Designing an antibody against sporulation protein YqfC

The target is sporulation protein YqfC from the Terrabacteria group, possibly a single domain of it. The site is formed by strands and adjoining loops, where hydrophobic side chains lie among lysines and acidic residues.

Target sequence: MLNVIDNALRDKNYYVCLYDNCVYIYNYEVIISFGKSSIALKACDKKICISGNDLKIKKLMTKELLIEGDIKSVKYE

Starting antibody Fv: VH: EVQLQQSGPELVKPGASVKMSCKASGYDFEDYIMHWVKQKPGQGLEWIGFIIPDDNLAKYNEKFKGKATLTSDKSSSTAYMELSSLTSKDSAVYYCARFYSDTGDKSYWGQGTTLTVSS VL: DVLMTQTPLSLPVSLGDQASISCRSSQSLRSRNYPDRFEWYLQKPGQSPKLLIYKRDKLYSGVPDRFSGSGSGTDFTLKISRVEAEDLGVYYCFQSDYYPYTFGGGTKLEIK

Here is the predicted structure of the unmutated complex.
């Protein structure tokens, strides 16, 4: 039986939670770029770009990243 | 003109702590990540970690957790690094730097602060 | 950690010679959808490191075009077509694709 949620939890995949005014990333690898209108990061060898206004990193932990601001897009690149 | 001006040389005894500074001018200090790099005499370069000045949030190379503490003061445009429980292994030149890779902008390095830990 | 291994450790040259410096990473630096975050620095005696090459093969502002970078994955090369006296010093490769960021051990370019 194939279970997408079970595979993500077992294999330590990343995930991105989008809320009205913040983006939470679990298991990020590296912050690629930092700016008030755009923050990019790497997770699972992929670039994720968060675009918006007044972006700030509110939490920076070993595996967790919380970005606050006026979020306009989250793109997988 | 962008300048990263680091504090002067330090001579300290083992077991002490030292706090060194990196004053930024010529750009908006809070908009850029500030990195710290160690260089032992006759050896290569080792990345310590960075500070995000606006939020005073730091990320460390695991090798330096518990050894280095990175902070910043937005009002003075100054980044700080404190090294604790000093030993002779901590004797090195320490650089602050703004990396090109962070923003696709310019690369800037301070002149370095020499730390000598001697008994 | 990504181990960056430079060869040679010392490279004696005559002025006007071509020089070639290698850097090997212990794991691939290629990301799926963006250029490698691989750089070359030159450190002259008594100075801080200066950026020469970013994104593996792009010349930083003010760097002469006798410098060139190449490679991909785990193998990277810096070439100097005609060495000048101002090129002497220690060269470092650098990666920022993975934490911790890591430098190579250095290659000293010096006169024979």
């Amino acid at each position: 039986m194939l279970n997408v949620i079970d595979n993500a939890l077992r294999d330590k995949n990343y995930y991105v939670c989008l809320y009205d005014n913040c983006v939470y990333i679990y298991n990020y690898e590296v912050i690629i770029s930092f700016g008030k209108s755009s923050i990019a990061l790497k997770a699972c060898d992929k670039k994720i770009c968060i675009s918006g206004n007044d972006l700030k990193i509110k939490k920076l932990m070993t595996k967790e990243l919380l970005i606050e601001g006026d979020i306009k897009s989250v793109k997988y690149e | 003109e962008v300048q990263l001006q680091q504090s002067g040389p330090e001579l300290v005894k083992p077991g002490a702590s030292v706090k060194m500074s990196c004053k930024a001018s010529g750009y908006d200090f809070e908009d850029y990540i500030m990195h710290w790099v160690k260089q032992k005499p006759g050896q290569g370069l080792e990345w310590i970690g960075f500070i995000i000045p606006d939020d005073n949030l730091a990320k460390y190379n695991e090798k330096f957790k518990g050894k280095a503490t990175l902070t910043s003061d937005k009002s003075s445009s100054t980044a700080y690094m404190e090294l604790s429980s000093l030993t002779s292994k901590d004797s090195a030149v320490y650089y602050c730097a703004r990396f090109y890779s962070d923003t696709g902008d310019k690369s800037y390095w301070g002149q370095g602060t020499t730390l000598t830990v001697s008994s | 950690d990504v181990l960056m291994t430079q060869t040679p450790l010392s490279l004696p040259v005559s002025l006007g010679d071509q020089a070639s410096i290698s850097c090997r990473s212990s794991q691939s630096l290629r990301s799926r959808n963006y250029p490698d975050r691989f750089e070359w620095y030159l450190q002259k005696p008594g100075q801080s490191p200066k950026l020469l090459i970013y994104k593996r093969d792009k010349l930083y502002s003010g760097v002469p075009d006798r410098f060139s970078g190449s490679g991909s994955g785990t193998d990277f090369t810096l070439k100097i077509s005609r060495v000048e006296a101002e090129d002497l010093g220690v060269y470092y490769c650098f990666q920022s694709d993975y934490y911790p960021y890591t430098f190579g051990g250095g290659t000293k370019l010096e006169i024979k």

H: and L: mark the antibody's heavy and light chains, and unprefixed residues belong to the target. Numbering is sequential along each chain. All structures and binding changes come from a prediction model's assessment of each interface, not from measurement. Each mutant is made from the working design, the best so far.

Problem 1. In CDR-L3, L:Asp97 forms a salt bridge and a backbone hydrogen bond with Lys42. What does L:D97M do?

Solution. Predicted binding is essentially unchanged, so the working design stays. Methionine rests against Lys42, and this packing may offset the lost polar bonds.

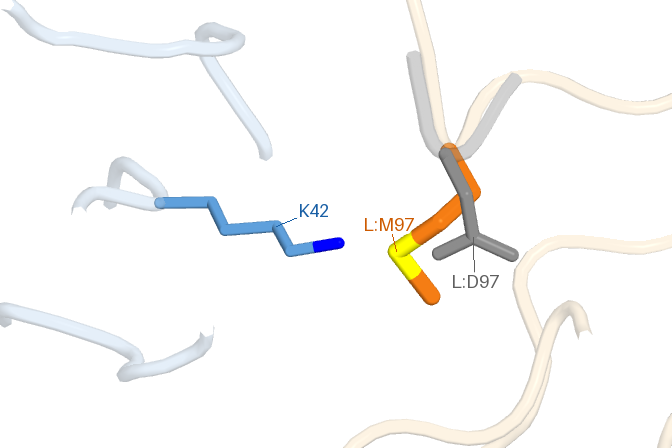
L:D97M beside Lys42, with the old side chain gray, the new one orange and target residues blue. These views use one predicted model apiece and draw its polar contacts as dashes; the description keeps to bonds found in a majority of the models.

Problem 2. L:Arg37 touches Ile32 and hydrogen-bonds to its backbone, while L:Tyr99 covers Glu29 and Val30 and bonds to the Ile31 backbone. How does L:R37Q + L:Y99M fare?

Solution. The pair is predicted to impair binding. The mutant cannot be placed reliably on the target; losing either backbone bond could be responsible.

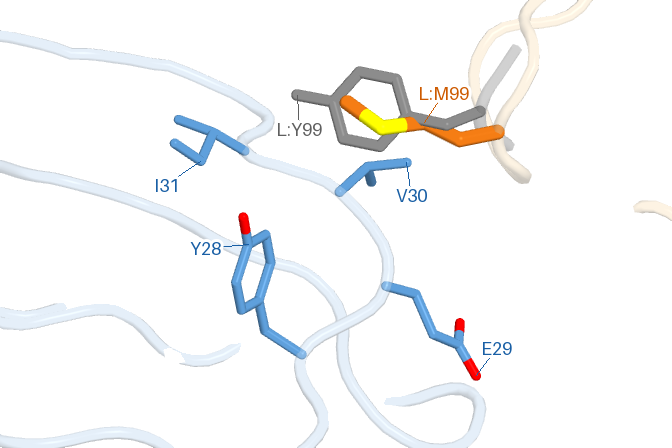
L:Y99M with Glu29, Val30 and Ile31.

Problem 3. H:Ile52 in CDR-H2 lies against Phe34 and Ile57, and L:Ser96 grazes Val30. What follows from H:I52G + L:S96I?

Solution. Predicted binding is reduced, and the pose is uncertain. Glycine may leave a hydrophobic gap, though the bulkier light-chain residue could also contribute.

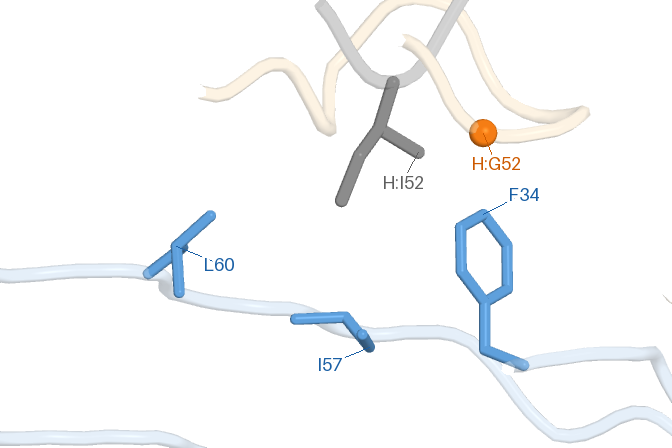
H:I52G with Phe34, Ile57 and Leu60.

Problem 4. H:Leu57 contacts Ile57, Lys58 and Leu60, and L:Asn33 hydrogen-bonds to the Glu77 backbone. What about H:L57G + L:N33K?

Solution. This mutant is predicted to impair binding. No dependable complex emerges, but lost leucine packing and added positive charge near target lysines are plausible causes.

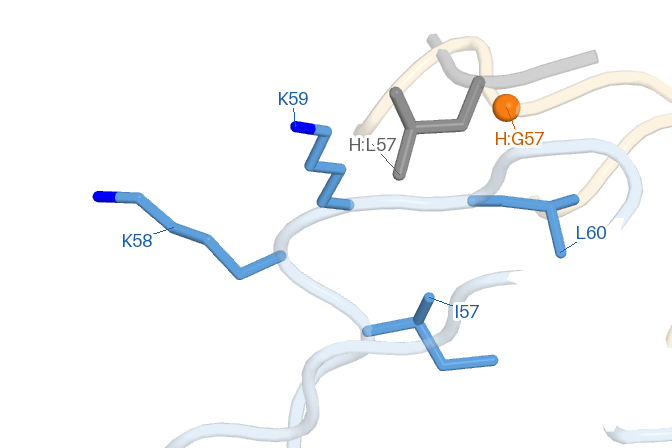
H:L57G with Ile57, Lys58 and Leu60.

Problem 5. H:Asp31 in CDR-H1 pairs with Lys36, while L:Arg32 in CDR-L1 sits against the like-charged Lys46. What is the effect of H:D31Y + L:R32Y?

Solution. Predicted binding stays about the same. H:Tyr31 meets the target's Lys36, Asp54 and Lys56, and L:Tyr32 meets Lys46. New packing and reduced repulsion may balance the lost salt bridge. Neither replacement is kept.

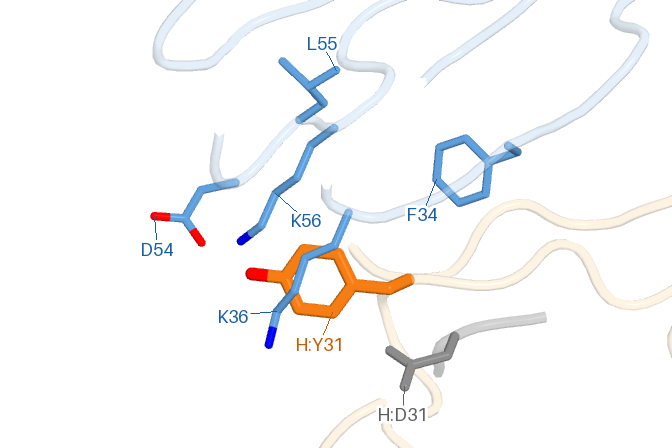
H:D31Y with the target's Lys36, Asp54 and Lys56.

Problem 6. L:Tyr34 lies against Ile32, Lys42 and Lys47. With H:Asp31 still paired to Lys36, what does H:D31Y + L:Y34M do?

Solution. Predicted binding is about level, and the working design stays. Methionine keeps the same neighbors, suggesting that a ring is not essential there. H:Tyr31 touches Lys36 and Lys56. Elsewhere, H:Asp55 gains a salt bridge to Lys58, while H:Lys74 approaches the like-charged Lys56 and L:Asn33 leaves Glu77.

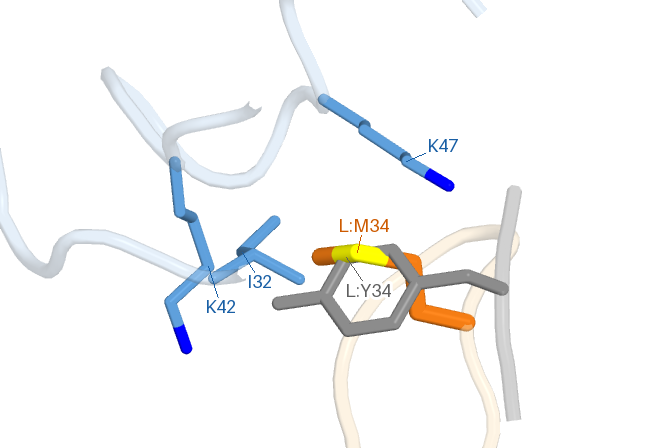
L:Y34M with Ile32, Lys42 and Lys47.

Problem 7. H:Ile33 only just reaches Phe34, and L:Arg32 remains beside Lys46. How does H:I33L + L:R32K fare?

Solution. Predicted binding is improved, and both replacements enter the working design. Leucine settles against Phe34, while L:Lys32 sits away from Lys46 and brushes Asp45. Better hydrophobic fit, less repulsion or both may explain the gain.

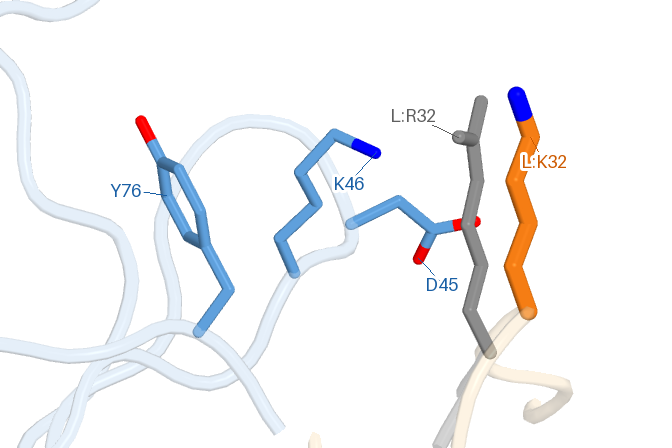
L:R32K with Asp45 and Lys46.

Problem 8. H:Asp54 forms a salt bridge with Lys56, and H:Asp102 in CDR-H3 bonds to Phe34, backbone to backbone. What follows from H:D54K + H:D102M?

Solution. Predicted binding is greatly reduced, with no trustworthy pose. Reversing the charge beside Lys56 probably creates repulsion, though its effect cannot be separated from the methionine's.

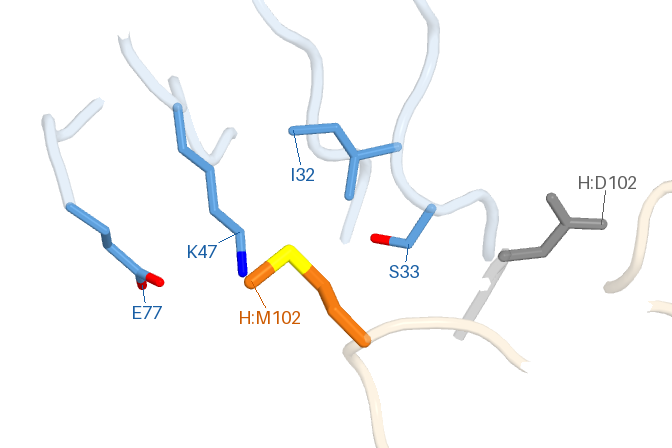
H:D102M, laid onto the earlier design's pose, with Ile32, Ser33 and Lys47.

Problem 9. H:Asp28 in CDR-H1 makes a salt bridge to Lys36. What does H:D28F do?

Solution. The replacement is predicted to impair binding. Phenylalanine finds no lasting partner, and the bridge from L:Asp97 to Lys42 also disappears. Charge seems more useful here than hydrophobic bulk.

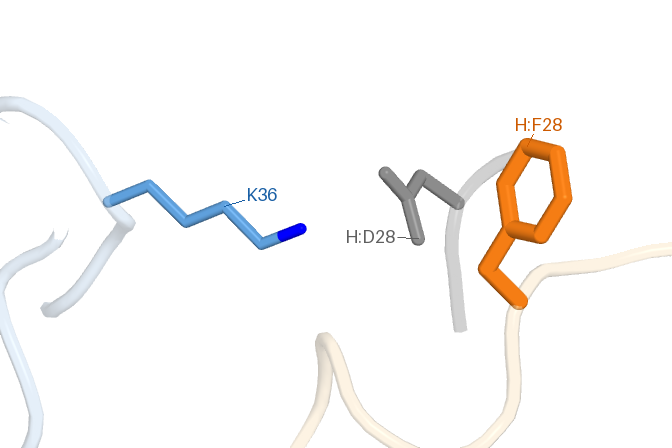
H:D28F with Lys36.

Problem 10. H:Thr103 skims Ser33 and Phe34, and L:Asn33 bonds to the Glu77 backbone. What about H:T103L + L:N33W?

Solution. Predicted binding is reduced. Leucine lies against Ser33 and tryptophan against Lys46, but this packing may not repay the polar contact given up.

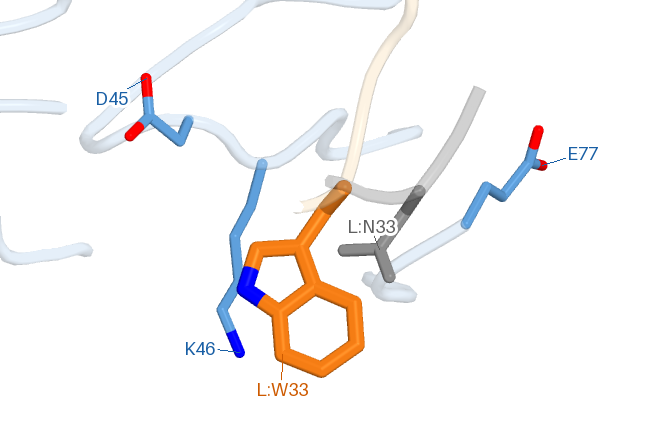
L:N33W with Asp45, Lys46 and Glu77.

Problem 11. H:Glu30 lightly contacts Phe34 and Lys36, and L:Asn33 still holds Glu77. How does H:E30Y + L:N33Q fare?

Solution. The pair is predicted to impair binding. Tyrosine merely grazes Lys36, and glutamine sits loosely near Glu77 without the hydrogen bond. Removing an acid near Lys36 or lengthening the amide could each be costly.

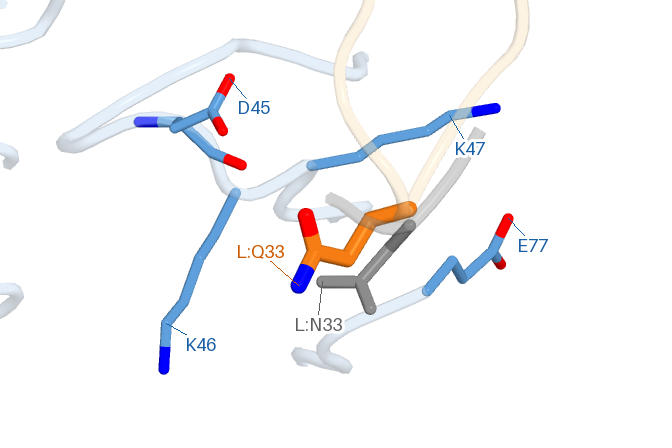
L:N33Q with Asp45, Lys46, Lys47 and Glu77.

Problem 12. H:Asp55 brushes Lys56, Ile57 and Lys58, and L:Ser31 hydrogen-bonds to the Asp45 backbone. What is the effect of H:D55L + L:S31R?

Solution. Predicted binding is sharply reduced. The arrangement of the complex is unclear, but both replacements make the antibody more positive near target lysines, which is probably unfavorable.

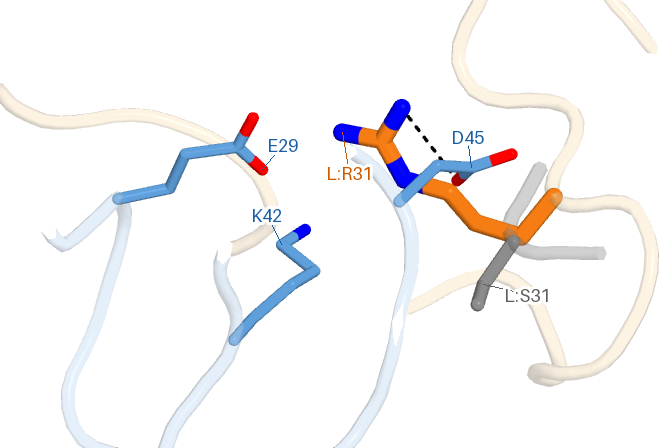
L:S31R with Glu29, Lys42 and Asp45.

Problem 13. L:Asp97 pairs with Lys42, and L:Tyr99 engages Glu29, Val30 and the Ile31 backbone. What does L:D97G + L:Y99L do?

Solution. It is predicted to impair binding severely, and no reliable pose is found. Losing the acid, the ring and its hydroxyl together may loosen the hold of CDR-L3.

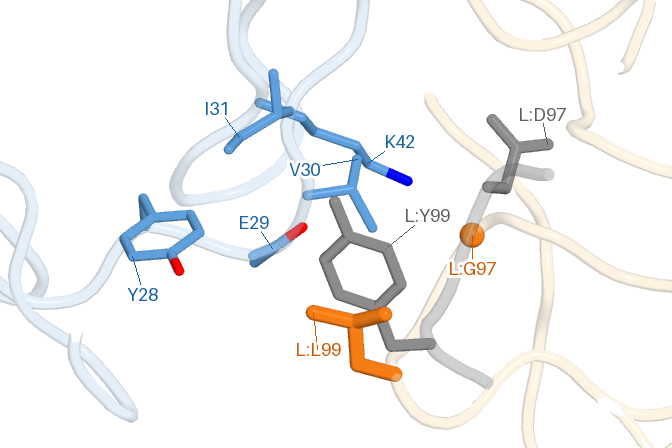
L:D97G + L:Y99L with Glu29, Val30, Ile31 and Lys42.

Problem 14. In the working design, the neighboring L:Tyr98 makes only glancing contact with Lys42. What follows from L:Y98K?

Solution. The replacement is predicted to improve binding and is carried forward. Lysine only skims Val30, so the contacts do not explain the gain.

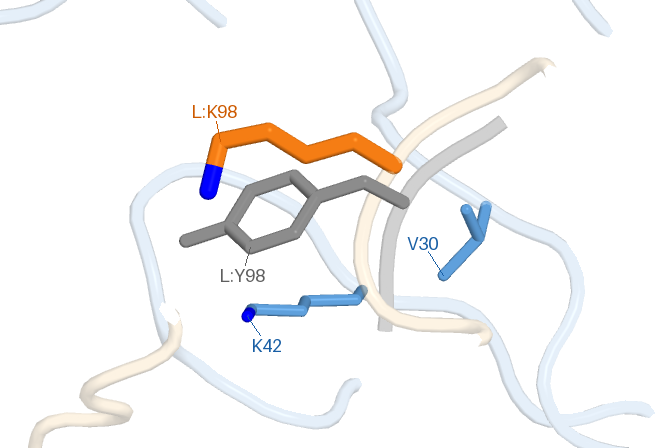
L:Y98K with Val30 and Lys42.

Problem 15. H:Ile52 touches Phe34, Ile57 and Leu60, while H:Gly104 has no consistent target partner. How does H:I52V + H:G104E fare?

Solution. Predicted binding is improved, and both are kept. Valine stays on Phe34, joined by H:Pro53, while H:Asp28 bridges to Lys36 and H:Asp31 bonds to that lysine's backbone. The smaller side chain may let the loops settle closer. H:Glu104 makes no lasting contact, though its charge could suit this lysine-rich site.

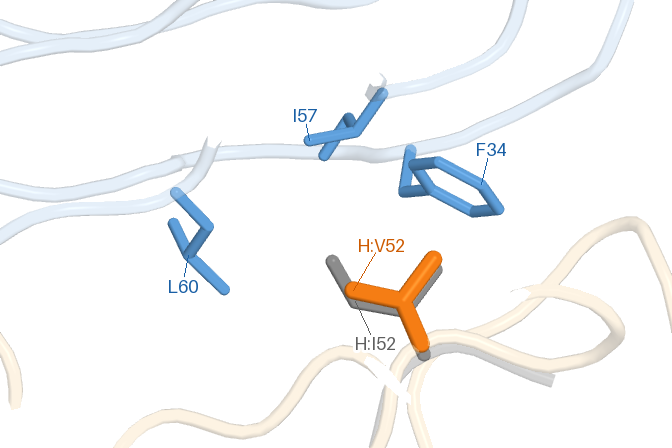
H:I52V with Phe34, Ile57 and Leu60.

Problem 16. H:Leu57 rests on Ile57, Lys58 and Leu60, and L:Tyr99 still engages Glu29 through Ile31. What about H:L57F + L:Y99D?

Solution. Predicted binding is greatly reduced. Phenylalanine keeps the leucine's partners and adds Lys59, but aspartate scarcely reaches Glu29 and Val30. Although L:Tyr101 takes over the Ile31 bond, H:Pro53 leaves Phe34 and H:Asp31 loses its Lys36 bond. Trading a ring for an acid beside Glu29 is a likely contributor.

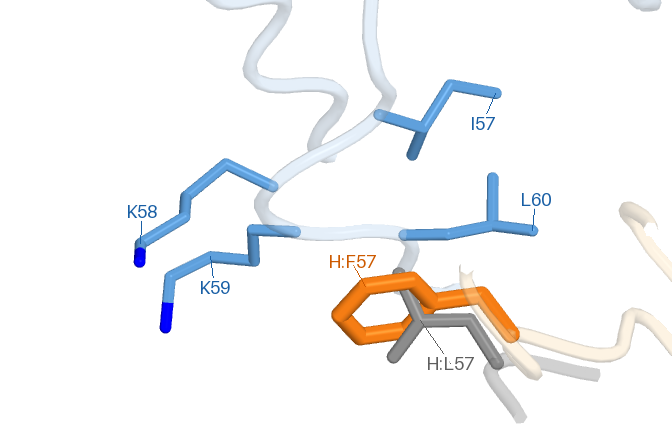
H:L57F with Ile57, Lys58, Lys59 and Leu60.

Problem 17. H:Ser101 sits against Ser33, and L:Ser96 grazes Val30. What does H:S101N + L:S96Q do?

Solution. The pair is predicted to improve binding and joins the working design. Both positions keep their partners. Elsewhere, H:Asp55 bonds to the Ile57 backbone, H:Leu57 reaches Lys59 and H:Asp102 meets Lys47, so the benefit may be indirect.

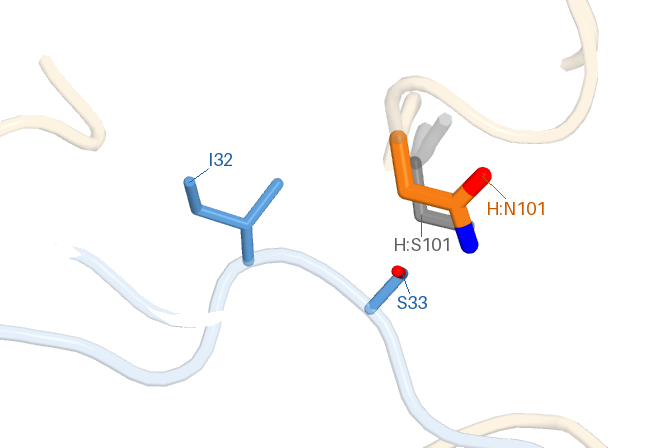
H:S101N with Ile32 and Ser33.

Problem 18. L:Asp57 in CDR-L2 has no stable target contact, while L:Tyr99 covers Glu29 and Val30 and bonds to Ile31. What follows from L:D57S + L:Y99E?

Solution. Predicted binding is reduced. Glutamate retains only Val30, and new contacts from H:Lys59 to Leu60 and Thr62 apparently fail to compensate. The missing tyrosine is the likelier cause, though it is not tested alone.

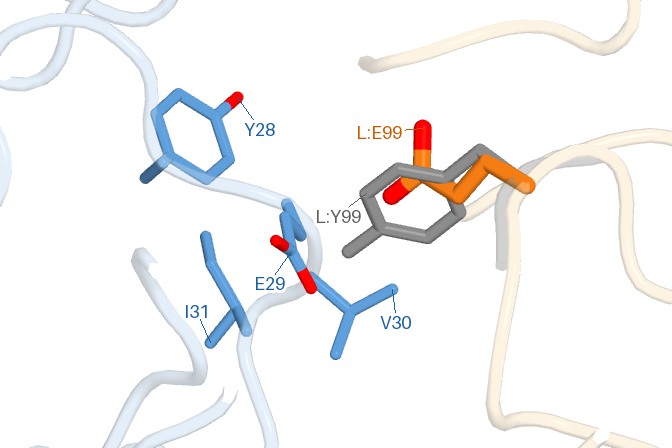
L:Y99E with Glu29, Val30 and Ile31.

The best design overall is mutant 17, which carries H:I33L + H:I52V + H:S101N + H:G104E + L:R32K + L:S96Q + L:Y98K. Its predicted binding is greatly improved over the start, and its interface is modelled with confidence.

Final sequence: VH: EVQLQQSGPELVKPGASVKMSCKASGYDFEDYLMHWVKQKPGQGLEWIGFIVPDDNLAKYNEKFKGKATLTSDKSSSTAYMELSSLTSKDSAVYYCARFYNDTEDKSYWGQGTTLTVSS VL: DVLMTQTPLSLPVSLGDQASISCRSSQSLRSKNYPDRFEWYLQKPGQSPKLLIYKRDKLYSGVPDRFSGSGSGTDFTLKISRVEAEDLGVYYCFQQDKYPYTFGGGTKLEIK

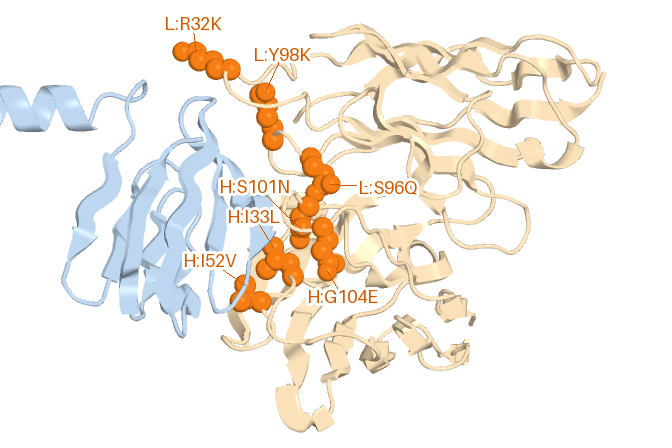
The final complex, with the target pale blue, the antibody pale orange and side chains that differ from the start as orange spheres.

The predictions favor hydrophobic cover for Phe34, Ile57 and Leu60, supplied by H:Leu33, H:Phe50, H:Val52, H:Pro53 and H:Leu57. In the light chain, L:Tyr34 and L:Arg37 cover Ile32, and L:Tyr99 offers both ring packing and a hydrogen bond to the Ile31 backbone. Every mutant lacking L:Tyr99 has reduced predicted binding, although each carries a second replacement.

Around this core, the predictions favor acids facing lysines: H:Asp28 and H:Glu30 at Lys36, H:Asp55 near Lys56, and H:Asp102 at Lys47. L:Asp97 pairs with Lys42 but tolerates methionine. Amides at H:101 and L:96 are favored as a pair, as is lysine at L:98.

The changes to avoid, judged mostly from paired replacements, are glycine in the hydrophobic patch, removal of H:Asp28 or L:Tyr99, larger side chains at L:33, and added positive charge directly facing the target's lysines.